Student: The target is a thioesterase superfamily protein from Myxococcota: MSTPLPPLDGHLFGPGQPCFGCGPDHPYGFHLTFAREGDEIVTRFTPGDRYQGPPGIMHGGLVSTLADEVAAWALIGLLGKFGFTASFDAKLHKAVRIGVPLEGRSVITRDARRIVDVAVRIVQDGADAFTGSFRFVVLDQGGAERMLGGPIPDAWKRFCR

The starting nanobody, numbered sequentially, is: EVQLVESGGGLVQPGGSLRLSCAASGFTDYFHFESWVRQAPGKGLEWIGEISIGGTTNYNPSLKSLVTISRDNSKNTLYLQMNSLRAEDTATYYCTALVIDFSPYAQAAEYWGQGTTVTVSS

This is the structural model for those sequences.
């Protein structure tokens, strides 16, 4: 409250981030960046032509990918933790239009420390286009290394506690 | 069927100490995380701390000086040692455990005990 938080983006995880959602240098990805607003994480994004499913409409699976990233960044931005997506449900209320700005918001709905649930809304033109509930599993360093099959980069370690 | 059963609760005087136990049954592997959580009357859940499968402990910073979590693997029992107890430590204390399946992806099963009540009063 007293001090604004810095912008949140994939550079927090060090160089060469492969993430489609937040990787700053991903050749095809969304390049999402985030901000904390109170207890919420917010991103703003304008879907480009390369993300179409039906003509003029963002592919529904890519809308879900965007939502998953917004959800994951609730853990990173609000808790300082990285979580693995275990499950989610999604409702696609209306088509997300290409070339029209959208806003994604997430909020933690349950923090059981190693299980975290997050609600996501994606809004375009003042109306919900997507709502969903995401469940994440939070691992310590040893668990993350087991999941990934090797040592994790140093920049990741502070998020795997 | 996994079951967690807390014991060792009861009435204790201010300044006293108490050790709670959580016996696990119906499970032959190791829990990935085990933790203690408490709920004072009329309050929300408060996380006390955890122990991981590798033995690493983490504590709520506000309680760290007052509590110690340990595990006896031979008895499949989790412990909570509490010292210098005060009236505000009156609560129902729960143990929890998390089993994580890493194949094919991280999935979690969460278990809770029924709780044991600690009352700190003169």
């Amino acid at each position: 409250m007293s001090t604004p938080l810095p912008p949140l983006d994939g550079h927090l995880f060090g160089p060469g981030q492969p993430c489609f959602g937040c990787g700053p240098d991903h050749p095809y990805g969304f390049h999402l960046t985030f901000a904390r607003e109170g207890d919420e994480i917010v991103t703003r994004f304008t879907p480009g032509d390369r993300y179409q499913g039906p003509p003029g409409i963002m592919h529904g699976g890519l809308v879900s990918t965007l939502a998953d990233e917004v959800a994951a960044w609730a853990l990173i931005g609000l808790l300082g933790k990285f979580g693995f997506t275990a499950s989610f449900d999604a409702k696609l209320h209306k088509a997300v239009r290409i070339g029209v700005p959208l806003e994604g918001r997430s909020v933690i709905t349950r923090d059981a420390r190693r299980i975290v649930d997050v609600a996501v809304r994606i809004v375009q033109d003042g109306a919900d286009a997507f709502t969903g509930s995401f469940r994440f599993v939070v691992l310590d360093q040893g668990g993350a290394e087991r999941m990934l099959g090797g040592p994790i980069p140093d920049a990741w370690k502070r998020f795997c506690r | 069927e996994v079951q967690l059963v807390e014991s060792g609760g009861g009435l204790v005087q201010p300044g006293g100490s108490l050790r709670l136990s959580c016996a696990a049954s119906g499970f032959t592997d190791y829990f990935h995380f085990e933790s203690w959580v408490r709920q004072a009357p009329g309050k929300g859940l408060e996380w006390i701390g955890e122990i991981s499968i590798g033995g690493t402990t983490n504590y709520n910073p506000s309680l760290k000086s007052l509590v110690t979590i340990s595990r006896d693997n031979s008895k499949n029992t989790l412990y909570l040692q509490m010292n210098s107890l005060r009236a505000e430590d009156t609560a129902t204390y729960y143990c929890t455990a998390l089993v994580i399946d890493f194949s094919p992806y991280a999935q979690a099963a969460e278990y809770w005990g029924q709780g044991t009540t600690v009352t700190v009063s003169s």

Tutor: All structures and binding outcomes here are computed predictions, not measurements.

Student: If we make Y30→V + A106→L in the binder, do we lose affinity?

Tutor: No, we gain predicted affinity. In CDR3, A106 only grazes the target's F84, A86, V137 and M147, whereas leucine settles against this hydrophobic patch. Position 30 has no steady contact either way, so leucine is the likelier contributor. Binder F31 also gains packing, while E50, I100 and Q107 give up contacts. This becomes the working design.

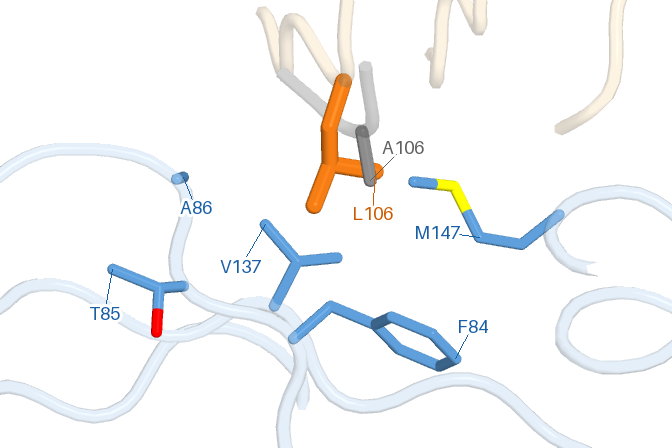
A106→L beside target F84, A86, V137 and M147, with the old side chain gray, the new one orange and target residues blue. Here and below, any dashes link polar atoms that lie close in one sampled model; the description keeps to bonds found in a majority of the models.

Student: I only have budget for improvements. Does F33→Y + E50→D + L106→R qualify?

Tutor: It doesn't; predicted binding goes down. No reliable pose emerges, so we can only infer why. Arginine brings charge to the hydrophobic patch, and the shorter aspartate may miss E50's salt bridge to target R114.

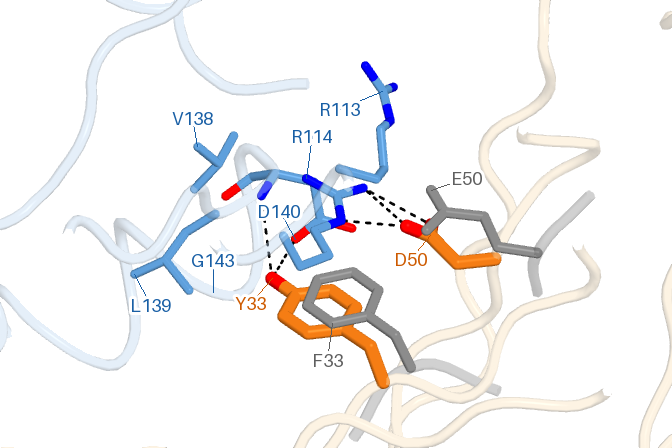
F33→Y and E50→D near target R113, R114, L139 and D140.

Student: How would you classify the effect of F31→Y on binding?

Tutor: Increased, in the prediction. This CDR1 ring still lies against target G142, G143 and R146, but now hydrogen-bonds to D140 and the backbone of G143. The added hydroxyl probably explains the gain, and Y31 joins the working design.

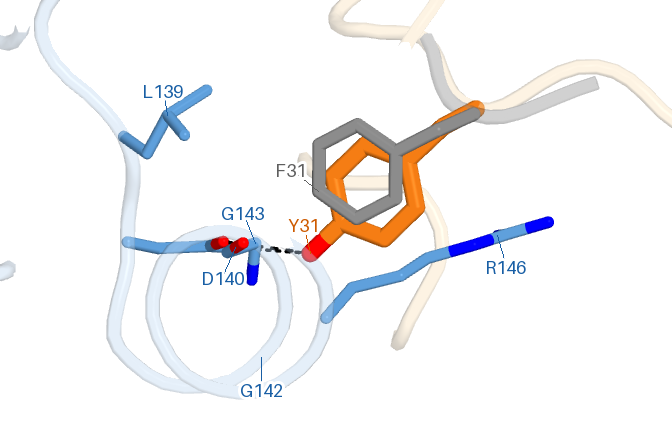
F31→Y beside target D140, G142, G143 and R146.

Student: After F33→I + L98→P + Y105→H, does the binder attach better?

Tutor: No, it is predicted to attach far less well, and its placement is uncertain. In the working design, F33 rests on target R114, L139 and D140, and L98 on R114 and I115. Binder Y105 meets target M147 and hydrogen-bonds to the T85 backbone. Proline may distort CDR3, but any of these mutations could contribute.

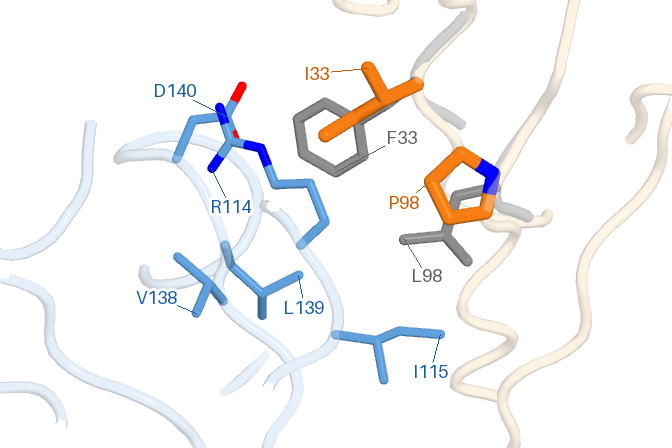
F33→I and L98→P laid onto the earlier pose, near target R114, I115, L139 and D140.

Student: Rank Y31→F + F33→Y + A108→V against the working design: which binds more strongly?

Tutor: The working design, as modelled. Y33 adds hydrogen bonds to target D140, and V108 fits against target I115 and V137, which alanine hardly reaches. But F31 loses the tyrosine's hydrogen bonds and all steady contact, which plausibly outweighs those additions.

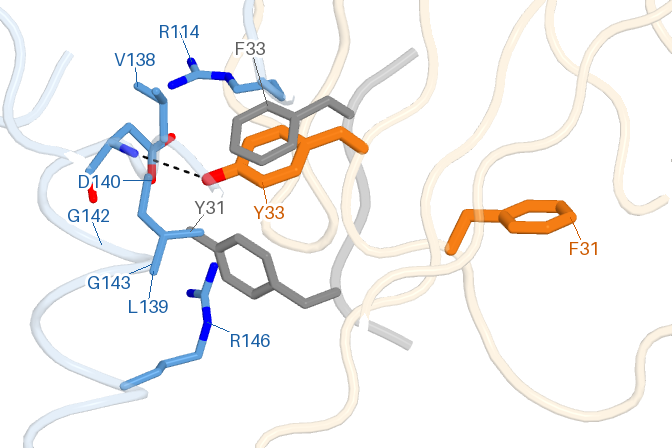
F33→Y and Y31→F near target R114, D140, G143 and R146.

Student: Does I100→L + F102→V + Y105→R make the association less stable?

Tutor: Yes, the predicted association is far less stable. L100 keeps target L139 and adds V137. However, F102 spans target G143, R146 and M147, while valine reaches only M147, and R105 loses the tyrosine's contacts. Reduced CDR3 coverage of that target helix is a likely cause.

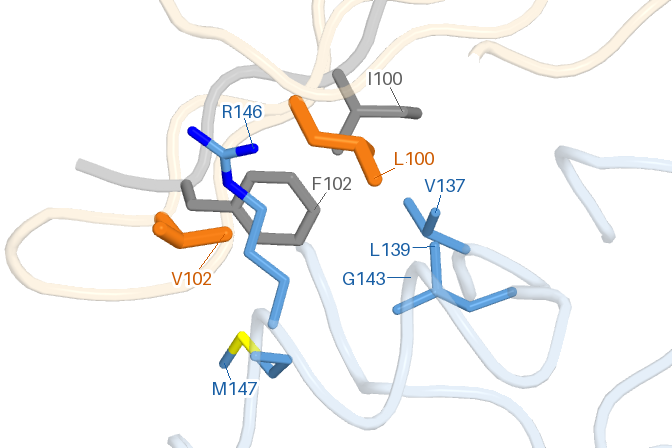
F102→V and I100→L near target V137, L139, R146 and M147.

Student: Do we lose affinity with F33→R + L106→F?

Tutor: Yes, predicted affinity falls sharply, with no dependable pose to inspect. Arginine would replace a packed ring with positive charge beside target R114. Phenylalanine may be too bulky where leucine fits against target F84, V137 and M147.

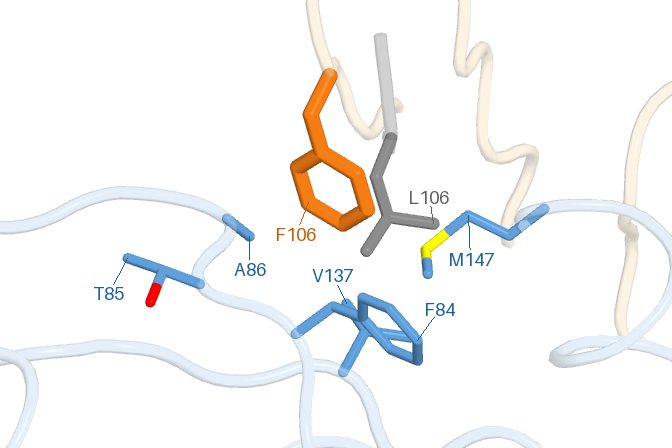
L106→F beside target F84, A86, V137 and M147.

Student: Does F33→Y + L106→I + A108→V earn a place in my budget?

Tutor: It doesn't; predicted binding is about flat. Y33 hydrogen-bonds to target D140, I106 trades target F84 for A86 and L139, and V108 adds packing, while binder E110 loses its salt bridge to target R110. The working design stays. Since Y33 and V108 also appear in step five, the loss there points toward Y31→F.

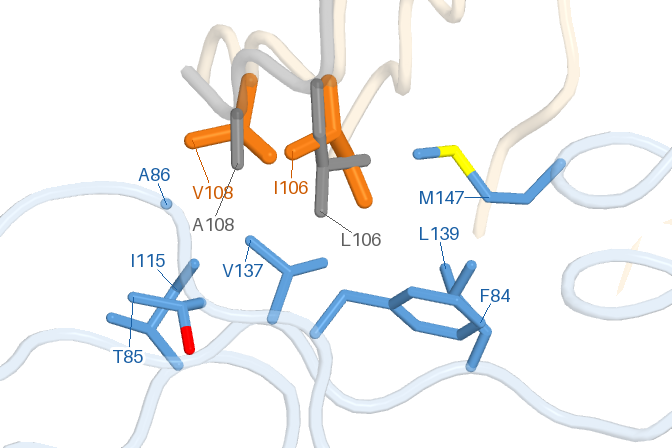
L106→I and A108→V among target F84, A86, I115, V137 and M147.

Student: Is binding increased, decreased or unchanged by Y31→F + F33→Y + Y105→R?

Tutor: Decreased, by prediction. Again Y33 bonds to target D140 while F31 loses its hold, and R105 gives up target T85 and M147. A hydroxyl at 33 seems a poor substitute for one at 31.

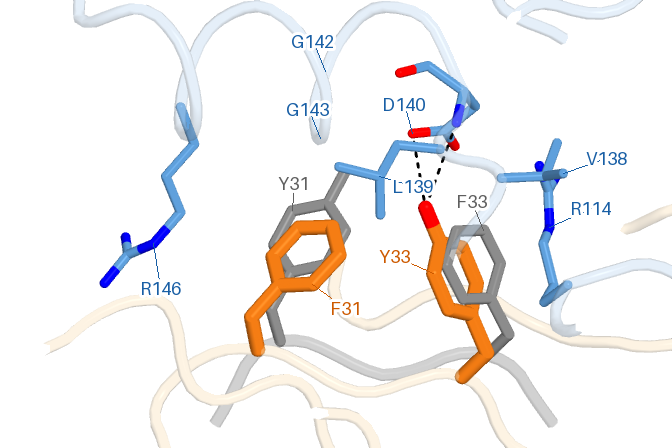
F33→Y and Y31→F beside target R114, L139, D140 and G143.

Student: Does the binder attach better with F33→W + E50→L + N58→D?

Tutor: No, it is expected to attach far less well, and no trustworthy pose is found. All the original residues sit by target R114, although N58 only brushes it. Leucine cannot keep E50's salt bridge, and tryptophan may crowd the site.

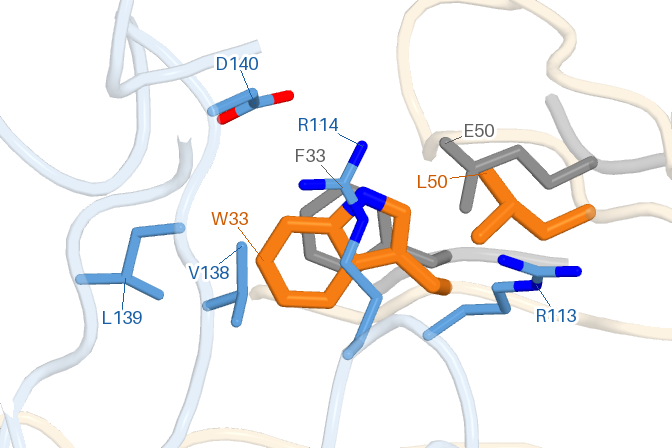
F33→W and E50→L near target R113, R114 and D140.

Student: Which binds more strongly, Y31→F + Y105→R + L106→I or the working design?

Tutor: The working design, by a wide predicted margin. The variant sits on a different surface, with F31 near target D89 to K91, I106 near target V107 and V120, and R105 skimming target E40 and R121. Losing both tyrosines' hydrogen bonds may leave the original site poorly anchored.

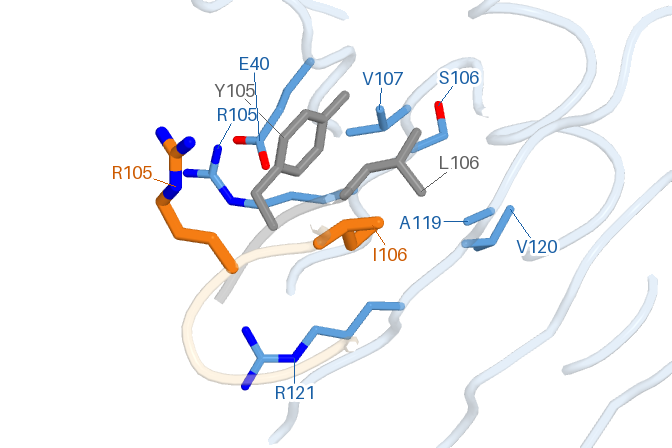
L106→I and Y105→R, with the old binder laid onto the new pose, near target E40, V107, V120 and R121.

Student: Does S52→Y destabilize the association?

Tutor: Yes, the modelled association becomes less stable. This CDR2 serine scarcely meets target D140, whereas tyrosine lies against D140 and R161 and hydrogen-bonds to R114. Those added contacts don't explain the loss.

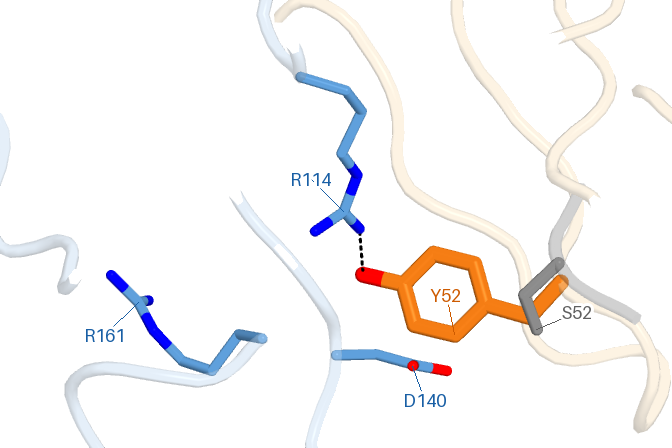
S52→Y among target R114, D140 and R161.

Student: If we make F33→D + S52→A, does affinity fall?

Tutor: Yes, predicted affinity falls greatly. D33 forms a salt bridge with target R114 but gives up the ring's packing on R114, L139 and D140, and binder Y31 loses its bond to the target's G143 backbone. A52, like serine, makes only faint contact with D140, so the missing ring is the likelier cause.

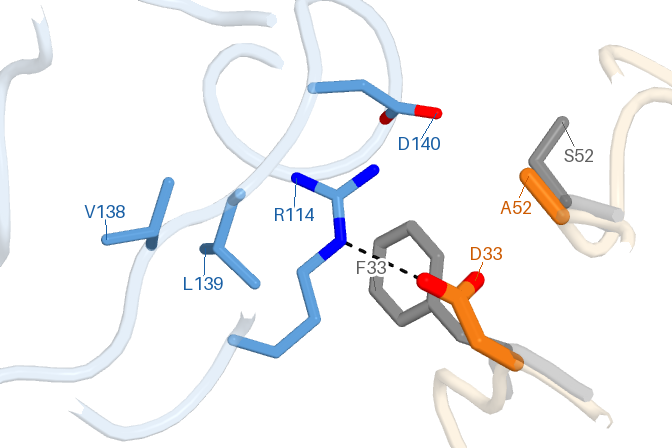
F33→D and S52→A near target R114, L139 and D140.

Student: Does I53→E + Y105→R + A109→E qualify as an improvement?

Tutor: It qualifies; predicted binding goes up. I53 has no steady contact, but glutamate there forms a salt bridge with target R146, and neighboring binder S52 gains a hydrogen bond to target D140. R105 loses the tyrosine's contacts, and position 109 has no lasting contact before or after. The CDR2 bonds probably drive the gain, although this step doesn't isolate them. All three mutations enter the working design.

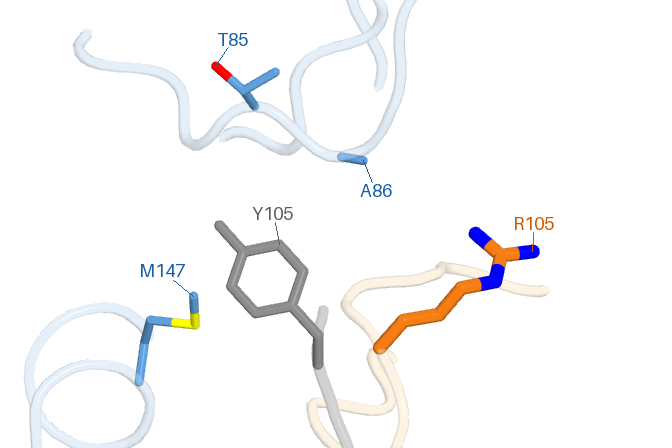
Y105→R near target T85, A86 and M147.

Student: How do you classify Y31→L + S52→N + G54→Y?

Tutor: Greatly decreased binding is predicted. N52 keeps the hydrogen bond to target D140, and Y54 merely grazes target R146. L31 retains only packing on target G143 and loses the tyrosine's hydrogen bonds, the most evident cost. Replacing glycine may also strain CDR2.

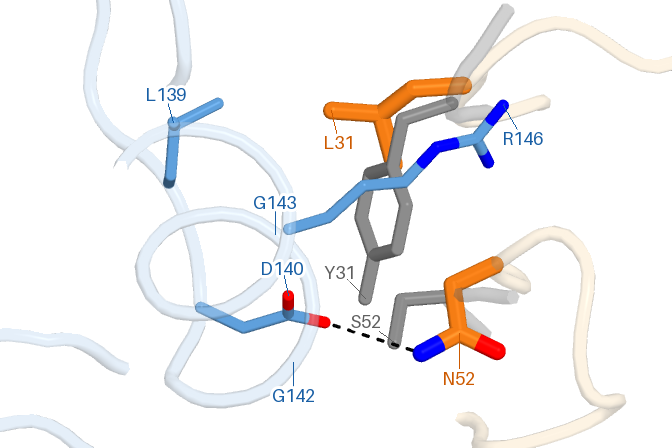
Y31→L and S52→N near target D140, G142, G143 and R146.

Student: Which design ranks best overall?

Tutor: The one carrying Y30→V + F31→Y + I53→E + Y105→R + A106→L + A109→E. It is predicted to bind far better than the start, with a confidently modelled interface.

Its sequence is: EVQLVESGGGLVQPGGSLRLSCAASGFTDVYHFESWVRQAPGKGLEWIGEISEGGTTNYNPSLKSLVTISRDNSKNTLYLQMNSLRAEDTATYYCTALVIDFSPRLQAEEYWGQGTTVTVSS

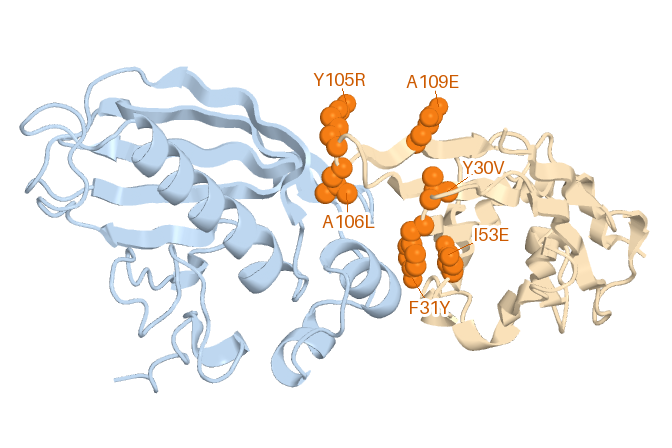
The final complex, with the target pale blue, the binder pale orange and side chains that differ from the start as orange spheres.

Student: What does this target want from a binder?

Tutor: The predictions favor hydrogen bonds around target D140, supplied by binder Y31, S52 and T56. Tyrosine at 31 has the cleanest support, since it beats phenylalanine as a lone mutation. Beside it, they favor a ring at 33, phenylalanine or possibly tyrosine, and glutamates at 50 and 53 facing target R114 and R146.

In CDR3 they favor hydrophobic side chains: L106 on target F84, A86, V137 and M147, F102 on target L139, R146 and M147, and I100 on target V137 and L139. Binder W47, L98 and A108 cover target R113 to I115. The contacts of binder Y105 appear dispensable, at least alongside E53 and E109.

The predictions disfavor tyrosine at 52. They also disfavor variants with charge or a very different size at 33, arginine or phenylalanine at 106, valine at 102, proline at 98, or a replacement for Y31 or E50, though those warnings come mostly from combined mutations.